A tyrosine on one helix of the target, a bacterial fatty acid desaturase, sat where two helices of a 70-residue minibinder converged. All structures and binding effects described here were predicted by computation, and none was measured.

Target sequence: MHTELARDERLRAFGREIDAIKKRVEGEMGDEDVRYVKRLRFVSRAAEVVGRVLIHVSFEPLGFGAGVLSLWLHKQLEATEIGHTALHGAYDKLPEAQRFHSERFSWATPIDEESWRYGHNGRHHGATNVAGRDADIHFGPVRLTERTPYHPRQRFQLPFTLLVLFPNFGFLMNLHFTGLNDLYFDNGQPGGLDFLPDRSKQSRRLAWKRALRKFVPYYAKEYVLFPLLAGPFFWKVMLGNWLAETLRDIYSAATIFCGHVGEHVKSYPHGHKAKGRGEWYAMQAEATNNYEVSWPVSVLCGGLDRQIEHHMFPKLPPQRLRQVAPEVRAACEKYGVQYHSASWGRVLADALRWIRRLSKDHGPLGATRAALQSMS

Starting binder: MSLMEDLYEILSGTDGDDEEVIKKFRKHVLSKGIKDDDFIDELSKVKNIDDLYKLLDKYYFKKMEEKDER

Computed backbone of the complex, before any changes:
């Protein structure tokens, strides 16, 4: 009784302190943030032009490789620091940044923007790691929490993750968010569906239409239109564009999996709900990880190296997440809220180890108990 | 901003049980002036948040279908 009441009072104070940080930083948003994203867009477009030209004109490994890296820089910035941020609505209230408005932004990935906003902003951020609500506790055949029931096909989920999911992350995320994965994988939750309302012919047709609406123009641009400009050397441009996209996909998957997967990451049973904002902020910190990287690497990650802050403040752009991270960490430590941060390599290794542990059936919470025993 | 995102904001800000969340969400939806009578009728009958998620998914797909037919 007294310990729960003291905890409730502590978390209310925590919530007020985090809310105060949020309100202050939201009030600071303005012209500086507009200039930042416009400058990033310029750098991104310059990297695209350089990358596409070098891929097109180079017939030796150094020029071609530089072209691939430059095109990758463009694709990575558009995927994360610019596009992920825009689709969260971080710039929606800034009149001078309306080309980055969440409802108008054209994302340079194969992921349907409307489907992603619905699933990611609404479902994942609203109910992070909550079984039956957050679809991101599994991706097709990949089981990411014990809250997803075990299936024998998951024995092979670690090699599938490394060899298929990471290199094809954008493609597979579009299958996920458009609801196509609902047609082929039972998630073990009530109803068995993450996104589709039912399995009717109408719902199936609409999911395919939404997926193809993004796939067709995206892949035609990258693997038909640009290669055709190279005449008989079309295959070289296809290869260069594919390599840049594969780098974007691997980098993005490593970025995102490190934030949400691992032995330190809490998941919650079906129907779990926070009791007020303070507890909700604590859940966001406990359901995520940060990882420590240099500023330029953080830009390529889109600030998702600060998943704790991102989940507390999903509408803040990454430059503001980096600004407030010390204050958020101090508040978490002051009120006894878990704030886990380690090197990127360590967090990635932990995530992959967790995926391997979930490739076996340990019974209810058995993998969690095994992980706790190994931490000592 | 979708109704699912609006539900997220209400969930994160509400201390009460499912009934309080649903009550606040109904008030929010009415304040937005949504004119889909079938949706409003179904919303008035929702008893838990899981059914609310299903209703919002149904409404979302309905709106996408209407958009595609125009």
């Amino acid at each position: 009784m007294h310990t729960e009441l003291a905890r409730d009072e502590r978390l209310r104070a925590f919530g007020r302190e985090i809310d105060a940080i949020k309100k202050r930083v939201e009030g600071e948003m303005g012209d500086e943030d507009v200039r930042y994203v416009k400058r990033l867009r310029f750098v991104s477009r310059a990297a695209e032009v350089v990358g596409r030209v070098l891929i097109h004109v180079s017939f030796e490994p150094l020029g071609f490789g530089a072209g691939v890296l430059s095109l990758w820089l463009h694709k990575q910035l558009e995927a994360t620091e610019i596009g992920h941020t825009a689709l969260h609505g971080a710039y929606d209230k800034l009149p001078e940044a309306q080309r980055f408005h969440s409802e108008r932004f054209s994302w340079a990935t194969p992921i349907d923007e409307e489907s992603w906003r619905y699933g990611h902003n609404g479902r994942h951020h609203g109910a992070t790691n909550v079984a039956g609500r957050d679809a991101d506790i599994h991706f097709g055949p990949v089981r990411l929490t014990e809250r997803t029931p075990y299936h024998p096909r998951q024995r092979f989920q670690l090699p599938f993750t490394l060899l298929v999911l990471f290199p094809n992350f954008g493609f597979l995320m579009n299958l996920h968010f458009t609801g196509l994965n609902d047609l082929y994988f039972d998630n073990g939750q009530p109803g068995g569906l993450d996104f589709l309302p039912d399995r009717s012919k109408q719902s199936r047709r609409l999911a395919w239409k939404r997926a193809l609406r993004k796939f067709v123009p995206y892949y035609a641009k990258e693997y038909v239109l640009f290669p055709l400009l190279a005449g008989p050397f079309f295959w070289k441009v296809m290869l260069g564009n594919w390599l840049a996209e594969t780098l974007r996909d691997i980098y993005s998957a490593a970025t995102i999996f490190c934030g949400h997967v691992g032995e330190h990451v809490k998941s919650y049973p079906h129907g779990h709900k926070a009791k007020g904002r303070g507890e909700w902020y604590a859940m966001q910190a406990e359901a995520t990880n940060n990882y420590e990287v240099s500023w330029p690497v953080s830009v390529l990650c889109g600030g998702l190296d600060r998943q704790i802050e991102h989940h507390m403040f999903p509408k803040l752009p990454p430059q503001r997440l980096r600004q407030v991270a010390p204050e958020v960490r101090a508040a978490c430590e002051k009120y006894g809220v878990q704030y886990h941060s380690a090197s990127w390599g360590r967090v990635l290794a932990d995530a992959l180890r967790w995926i391997r542990r979930l490739s076996k059936d340990h019974g209810p919470l058995g993998a969690t108990r095994a992980a706790l025993q190994s931490m000592s | 901003m979708s109704l699912m995102e609006d539900l997220y904001e209400i969930l994160s800000g509400t201390d009460g049980d499912d009934e309080e969340v649903i009550k606040k969400f109904r008030k929010h939806v009415l304040s937005k002036g949504i004119k889909d009578d079938d949706f409003i009728d179904e919303l008035s009958k929702v008893k838990n948040i899981d059914d609310l998620y299903k209703l919002l998914d149904k409404y979302y797909f309905k709106k996408m279908e209407e958009k595609d037919e125009r």

That tyrosine, target Y118, met M4 from the binder's first helix and L56, D57 and Y60 from its fourth. Each variant was made by editing the baseline, meaning the best binder so far, and was compared with it.

Y60->W replaced a ring that lay against target Y118 and hydrogen-bonded to the backbone of target E114. The edit was computed to be neutral and was not kept. Tryptophan rested on both residues without that bond, suggesting that packing could substitute for it.

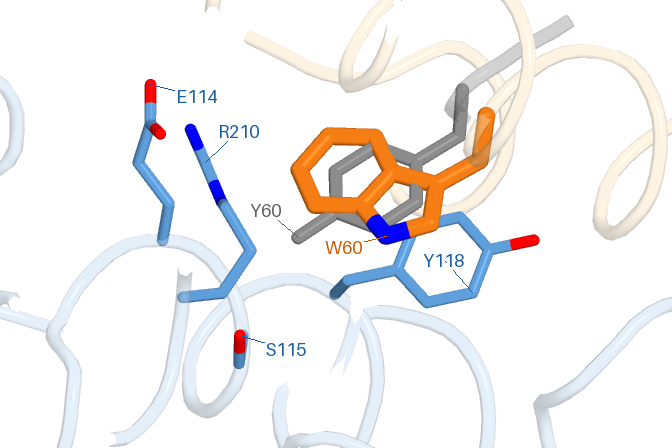
Y60->W near target E114 and Y118, with the old side chain gray, the new one orange and target residues blue. These views use one predicted model apiece and draw its polar contacts as dashes; the text counts only contacts that most of the models share.

In the first helix, L11->Y changed a leucine touching target K273. The prediction hardly moved, so leucine stayed. Tyrosine retained the contact and hydrogen-bonded to the target's R133 and H272 backbone, gains perhaps offset by the cost of displacing water.

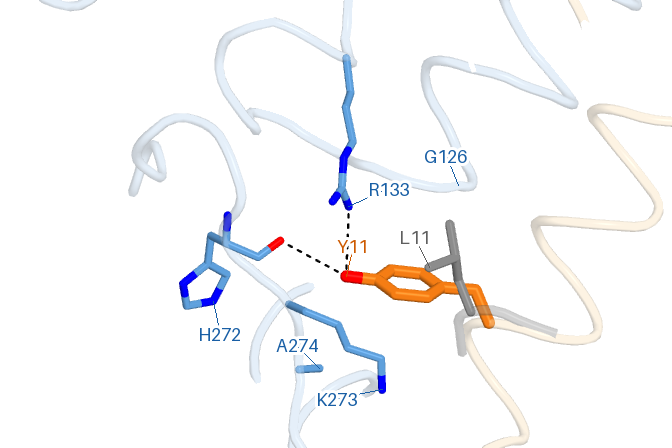
L11->Y beside target R133, H272 and K273.

D15->E and M64->L were paired. The loop aspartate had grazed target G276 and R277, while the fourth-helix methionine lay against target E114 and R210. This variant was computed to be favorable and became the baseline. E15 formed a salt bridge with target R12 and leaned on G276, L64 kept the R210 contact, and binder T14 gained a backbone hydrogen bond to target K273. Glutamate's longer reach may have helped, but neither edit was tested alone.

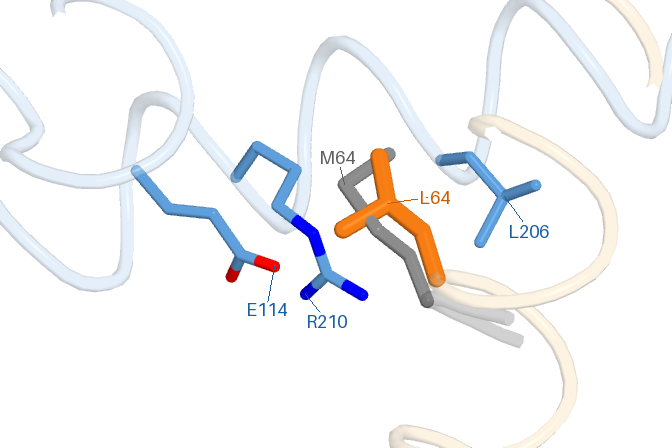
M64->L among target E114, L206 and R210.

K54->T and D68->Y altered the fourth helix, where K54 had no lasting partner on the target and D68 touched target L206 and K209. Their computed effect was negligible, and neither was retained. T54 remained unengaged. Y68 spread onto target R210 and R213 and hydrogen-bonded to K209 and R213, while binder E69 paired with target R205. The contacts did not explain the lack of benefit.

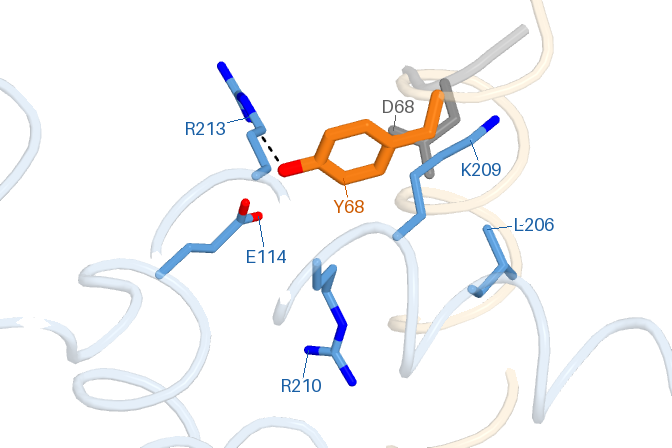
D68->Y with target L206, K209, R210 and R213.

D68->G removed the side chain resting on target L206 and K209. It too was computed to be neutral, leaving the baseline unchanged. Glycine made only a backbone hydrogen bond to K209, so side-chain packing here probably mattered little.

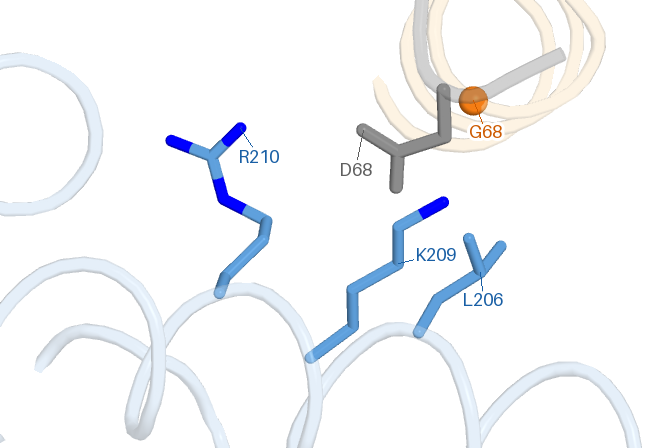
D68->G near target L206 and K209.

S12->N enlarged a first-helix residue that sat against target W280. Computed to be favorable, it was carried forward. Asparagine kept that contact, hydrogen-bonded to the backbone of target G126 and made a main-chain bond with target R277. Its amide probably reached a partner that serine could not. Nearby, binder E5 traded its hydrogen bond to target N121 for a salt bridge with target K315, binder Y8 shifted from target H125 to G122 and A127, and binder M1 lost its bond to target E103.

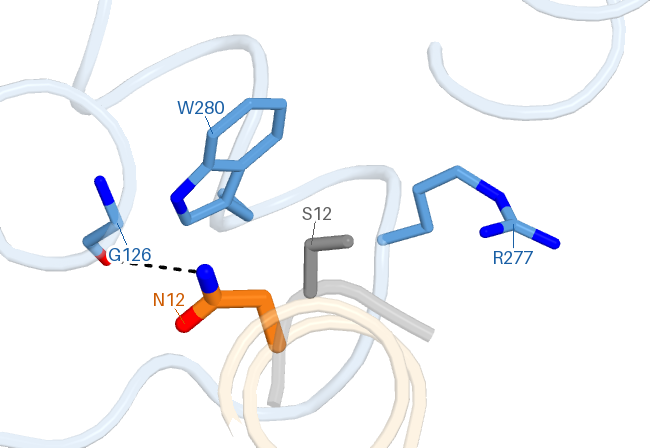
S12->N beside target G126, R277 and W280.

E5->D shortened the glutamate that now lay against target N121 and paired with K315. The change was computed to be unfavorable and was dropped. Aspartate lost both contacts and bonded to the backbone of target G122 instead, apparently too short to reach the lysine.

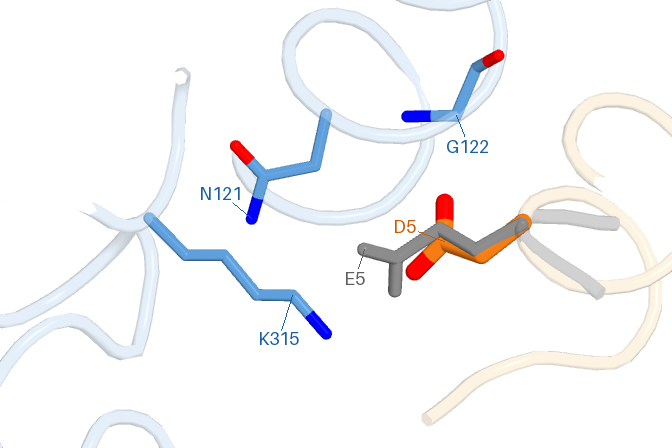
E5->D near target N121, G122 and K315.

L11->E and I49->Y replaced the leucine on target K273 and a fourth-helix isoleucine that only brushed target R133. Together they were computed to be unfavorable, and the baseline stood. Both new side chains touched K273, and E11 formed a salt bridge with R133. Despite polar gains along the fourth helix, binder D50 lost its own bridge to R133, and binder N12 and T14 lost bonds to target G126 and K273. Competition for the arginine was plausible, although neither edit could be singled out.

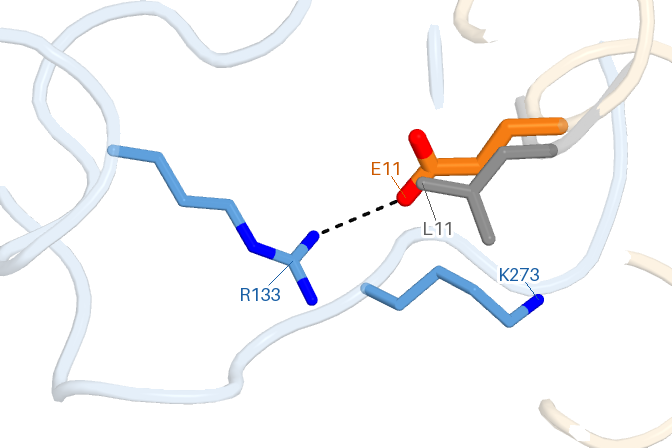
L11->E with target R133 and K273.

Y53->L exchanged a fourth-helix ring lying against target R133 for a smaller, aliphatic group. This was computed to be favorable and joined the baseline. Leucine still touched R133, and farther along, binder D68 gained a salt bridge with target R213. Leucine may have fitted more easily, but the local contacts offered no clear explanation.

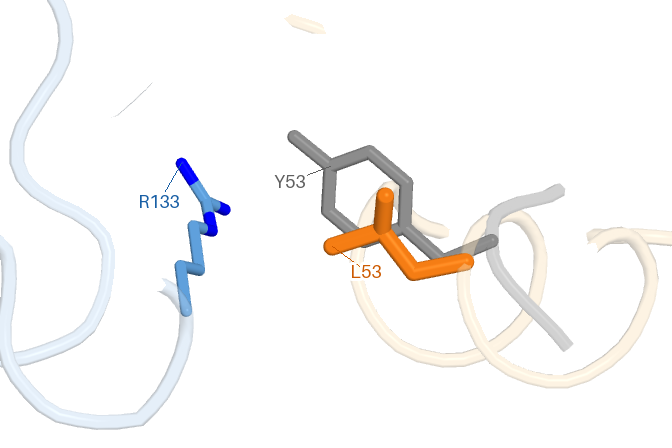
Y53->L against target R133.

E5->D was then combined with Y60->F. The glutamate had engaged target N121 and K315, and the tyrosine had met target Y118 and the E114 backbone. The pair was computed to be unfavorable and was discarded. D5 again settled for the backbone of target G122, while F60 touched E114 and Y118 without a hydrogen bond. Given its effect alone, the shorter acid could have accounted for the decline, leaving phenylalanine's share unknown.

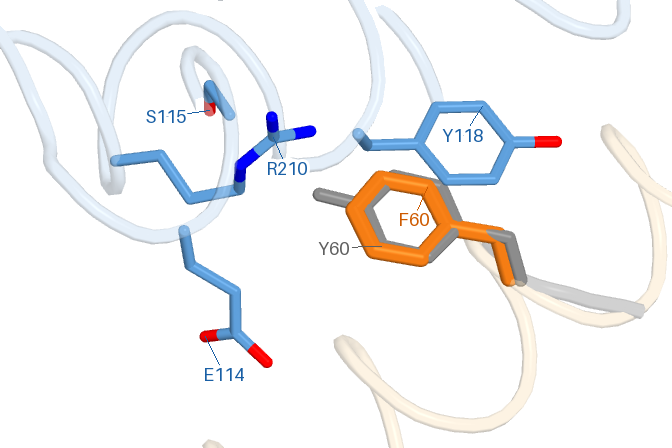
Y60->F near target E114 and Y118.

N12->F put a ring in place of the asparagine that contacted target G126, R277 and W280. It was computed to be unfavorable, so asparagine remained. Phenylalanine kept R277 and W280 and reached target A274, but gave up the G126 bond, and binder M4, Y8 and T14 also lost contacts. The bulky, nonpolar group probably disturbed the seating of the first helix.

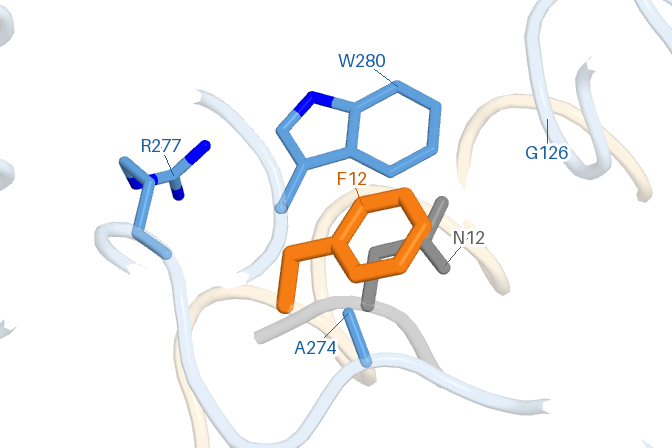
N12->F among target G126, A274, R277 and W280.

Another variant joined E5->D, at the contact with target N121 and K315, to D50->Y, at a fourth-helix acid bonded to target R133 and H270. Computed to be unfavorable, it was set aside. D5 turned to target G122 as before, and Y50 left the acid's partners to touch target P190 and bond to its backbone. Lost salt bridges were the likely cause, though the cost of Y50 was not isolated.

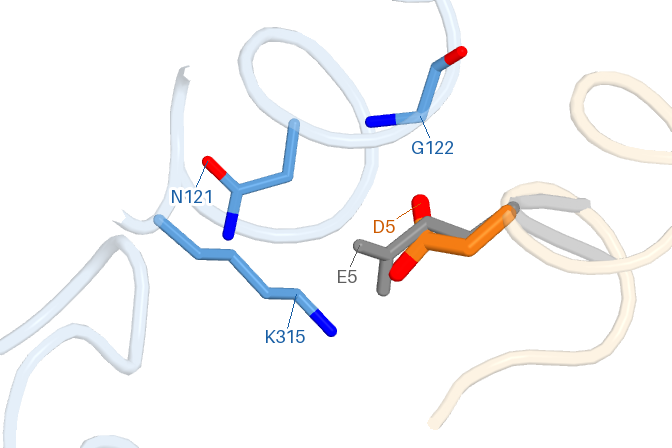
E5->D beside target N121, G122 and K315.

D68->E lengthened the acid that touched target L206 and K209 and paired with R213. The computed result was about level, and aspartate stayed. Glutamate preserved those contacts and added a salt bridge to K209, possibly too exposed to water to contribute much.

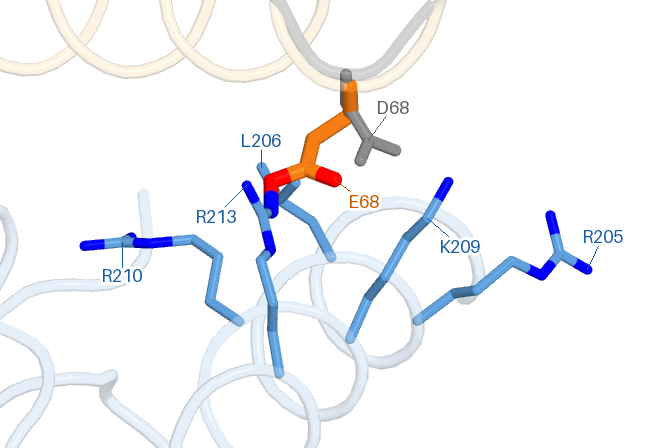
D68->E with target L206, K209 and R213.

E65->L and D68->G removed fourth-helix acids, the former hydrogen-bonded to target Q202 and the latter contacting target L206, K209 and R213. The combination was computed to be neutral and was not adopted. L65 lay against Q202 and L206, and G68 made a backbone bond to K209. Either the acids contributed little or the new contacts compensated.

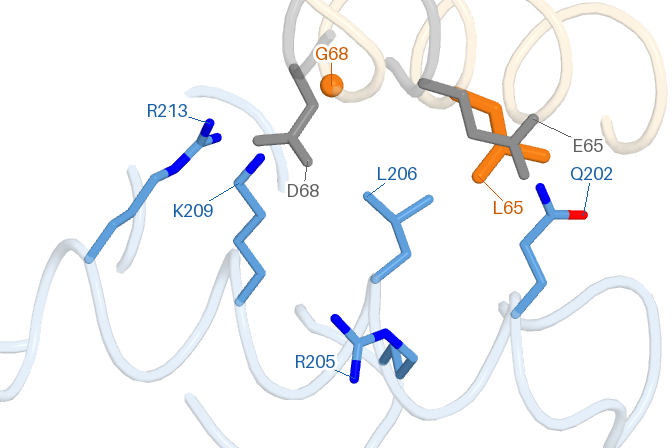
E65->L and D68->G near target Q202, L206, K209 and R213.

F61->Y added a hydroxyl to the fourth-helix ring nestled against target F195, L196, P197 and L206. The prediction was essentially unchanged, so phenylalanine stayed. Tyrosine held the same patch and bonded to the F195 backbone, suggesting that the ring itself did most of the work.

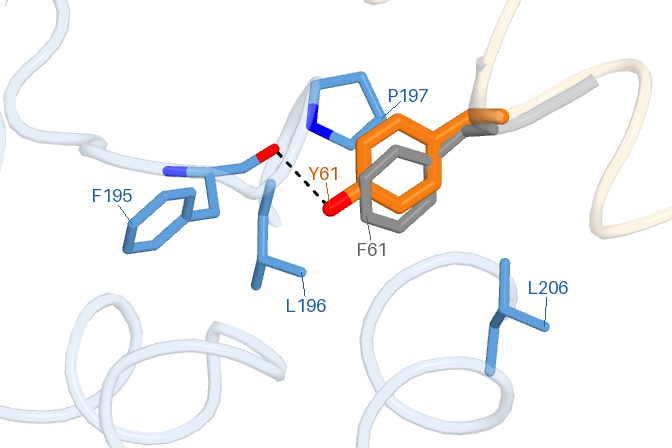
F61->Y against target F195, L196, P197 and L206.

The best design carried S12->N, D15->E, Y53->L and M64->L. It was computed to be far more favorable than the start, with a confidently predicted interface.

Final binder: MSLMEDLYEILNGTEGDDEEVIKKFRKHVLSKGIKDDDFIDELSKVKNIDDLLKLLDKYYFKKLEEKDER

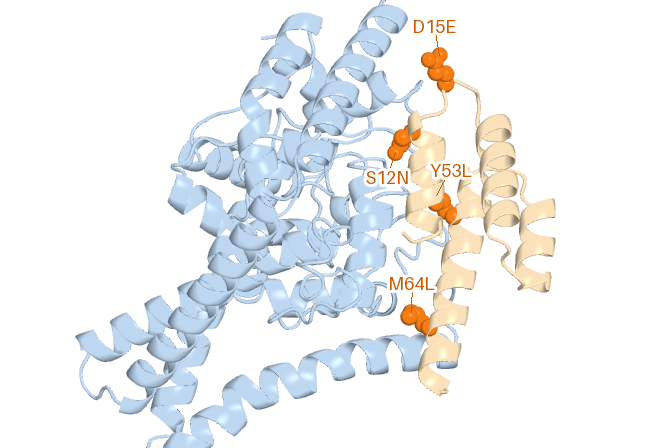
The whole final complex, with the target pale blue, the binder pale orange and side chains that differ from the start as orange spheres.

Overall, the predictions favored a binder that surrounded target Y118 with M4, D57 and an aromatic residue at 60, and covered the hydrophobic patch around target L196 with a ring at 61. They favored glutamate at 5, long enough to reach target K315, asparagine at 12 for the target G126 backbone, and leucine over tyrosine at 53, against target R133. Glutamate at 15, facing target R12, and leucine at 64 were supported only as a pair.

The predictions argued against a shorter acid at 5 or a bulky ring at 12 and, less certainly, against disturbing the bridge from binder D50 to target R133. Binder position 68 tolerated very different residues, and extra polar contacts there, or from tyrosine at 11 or 61, brought no predicted gain in binding.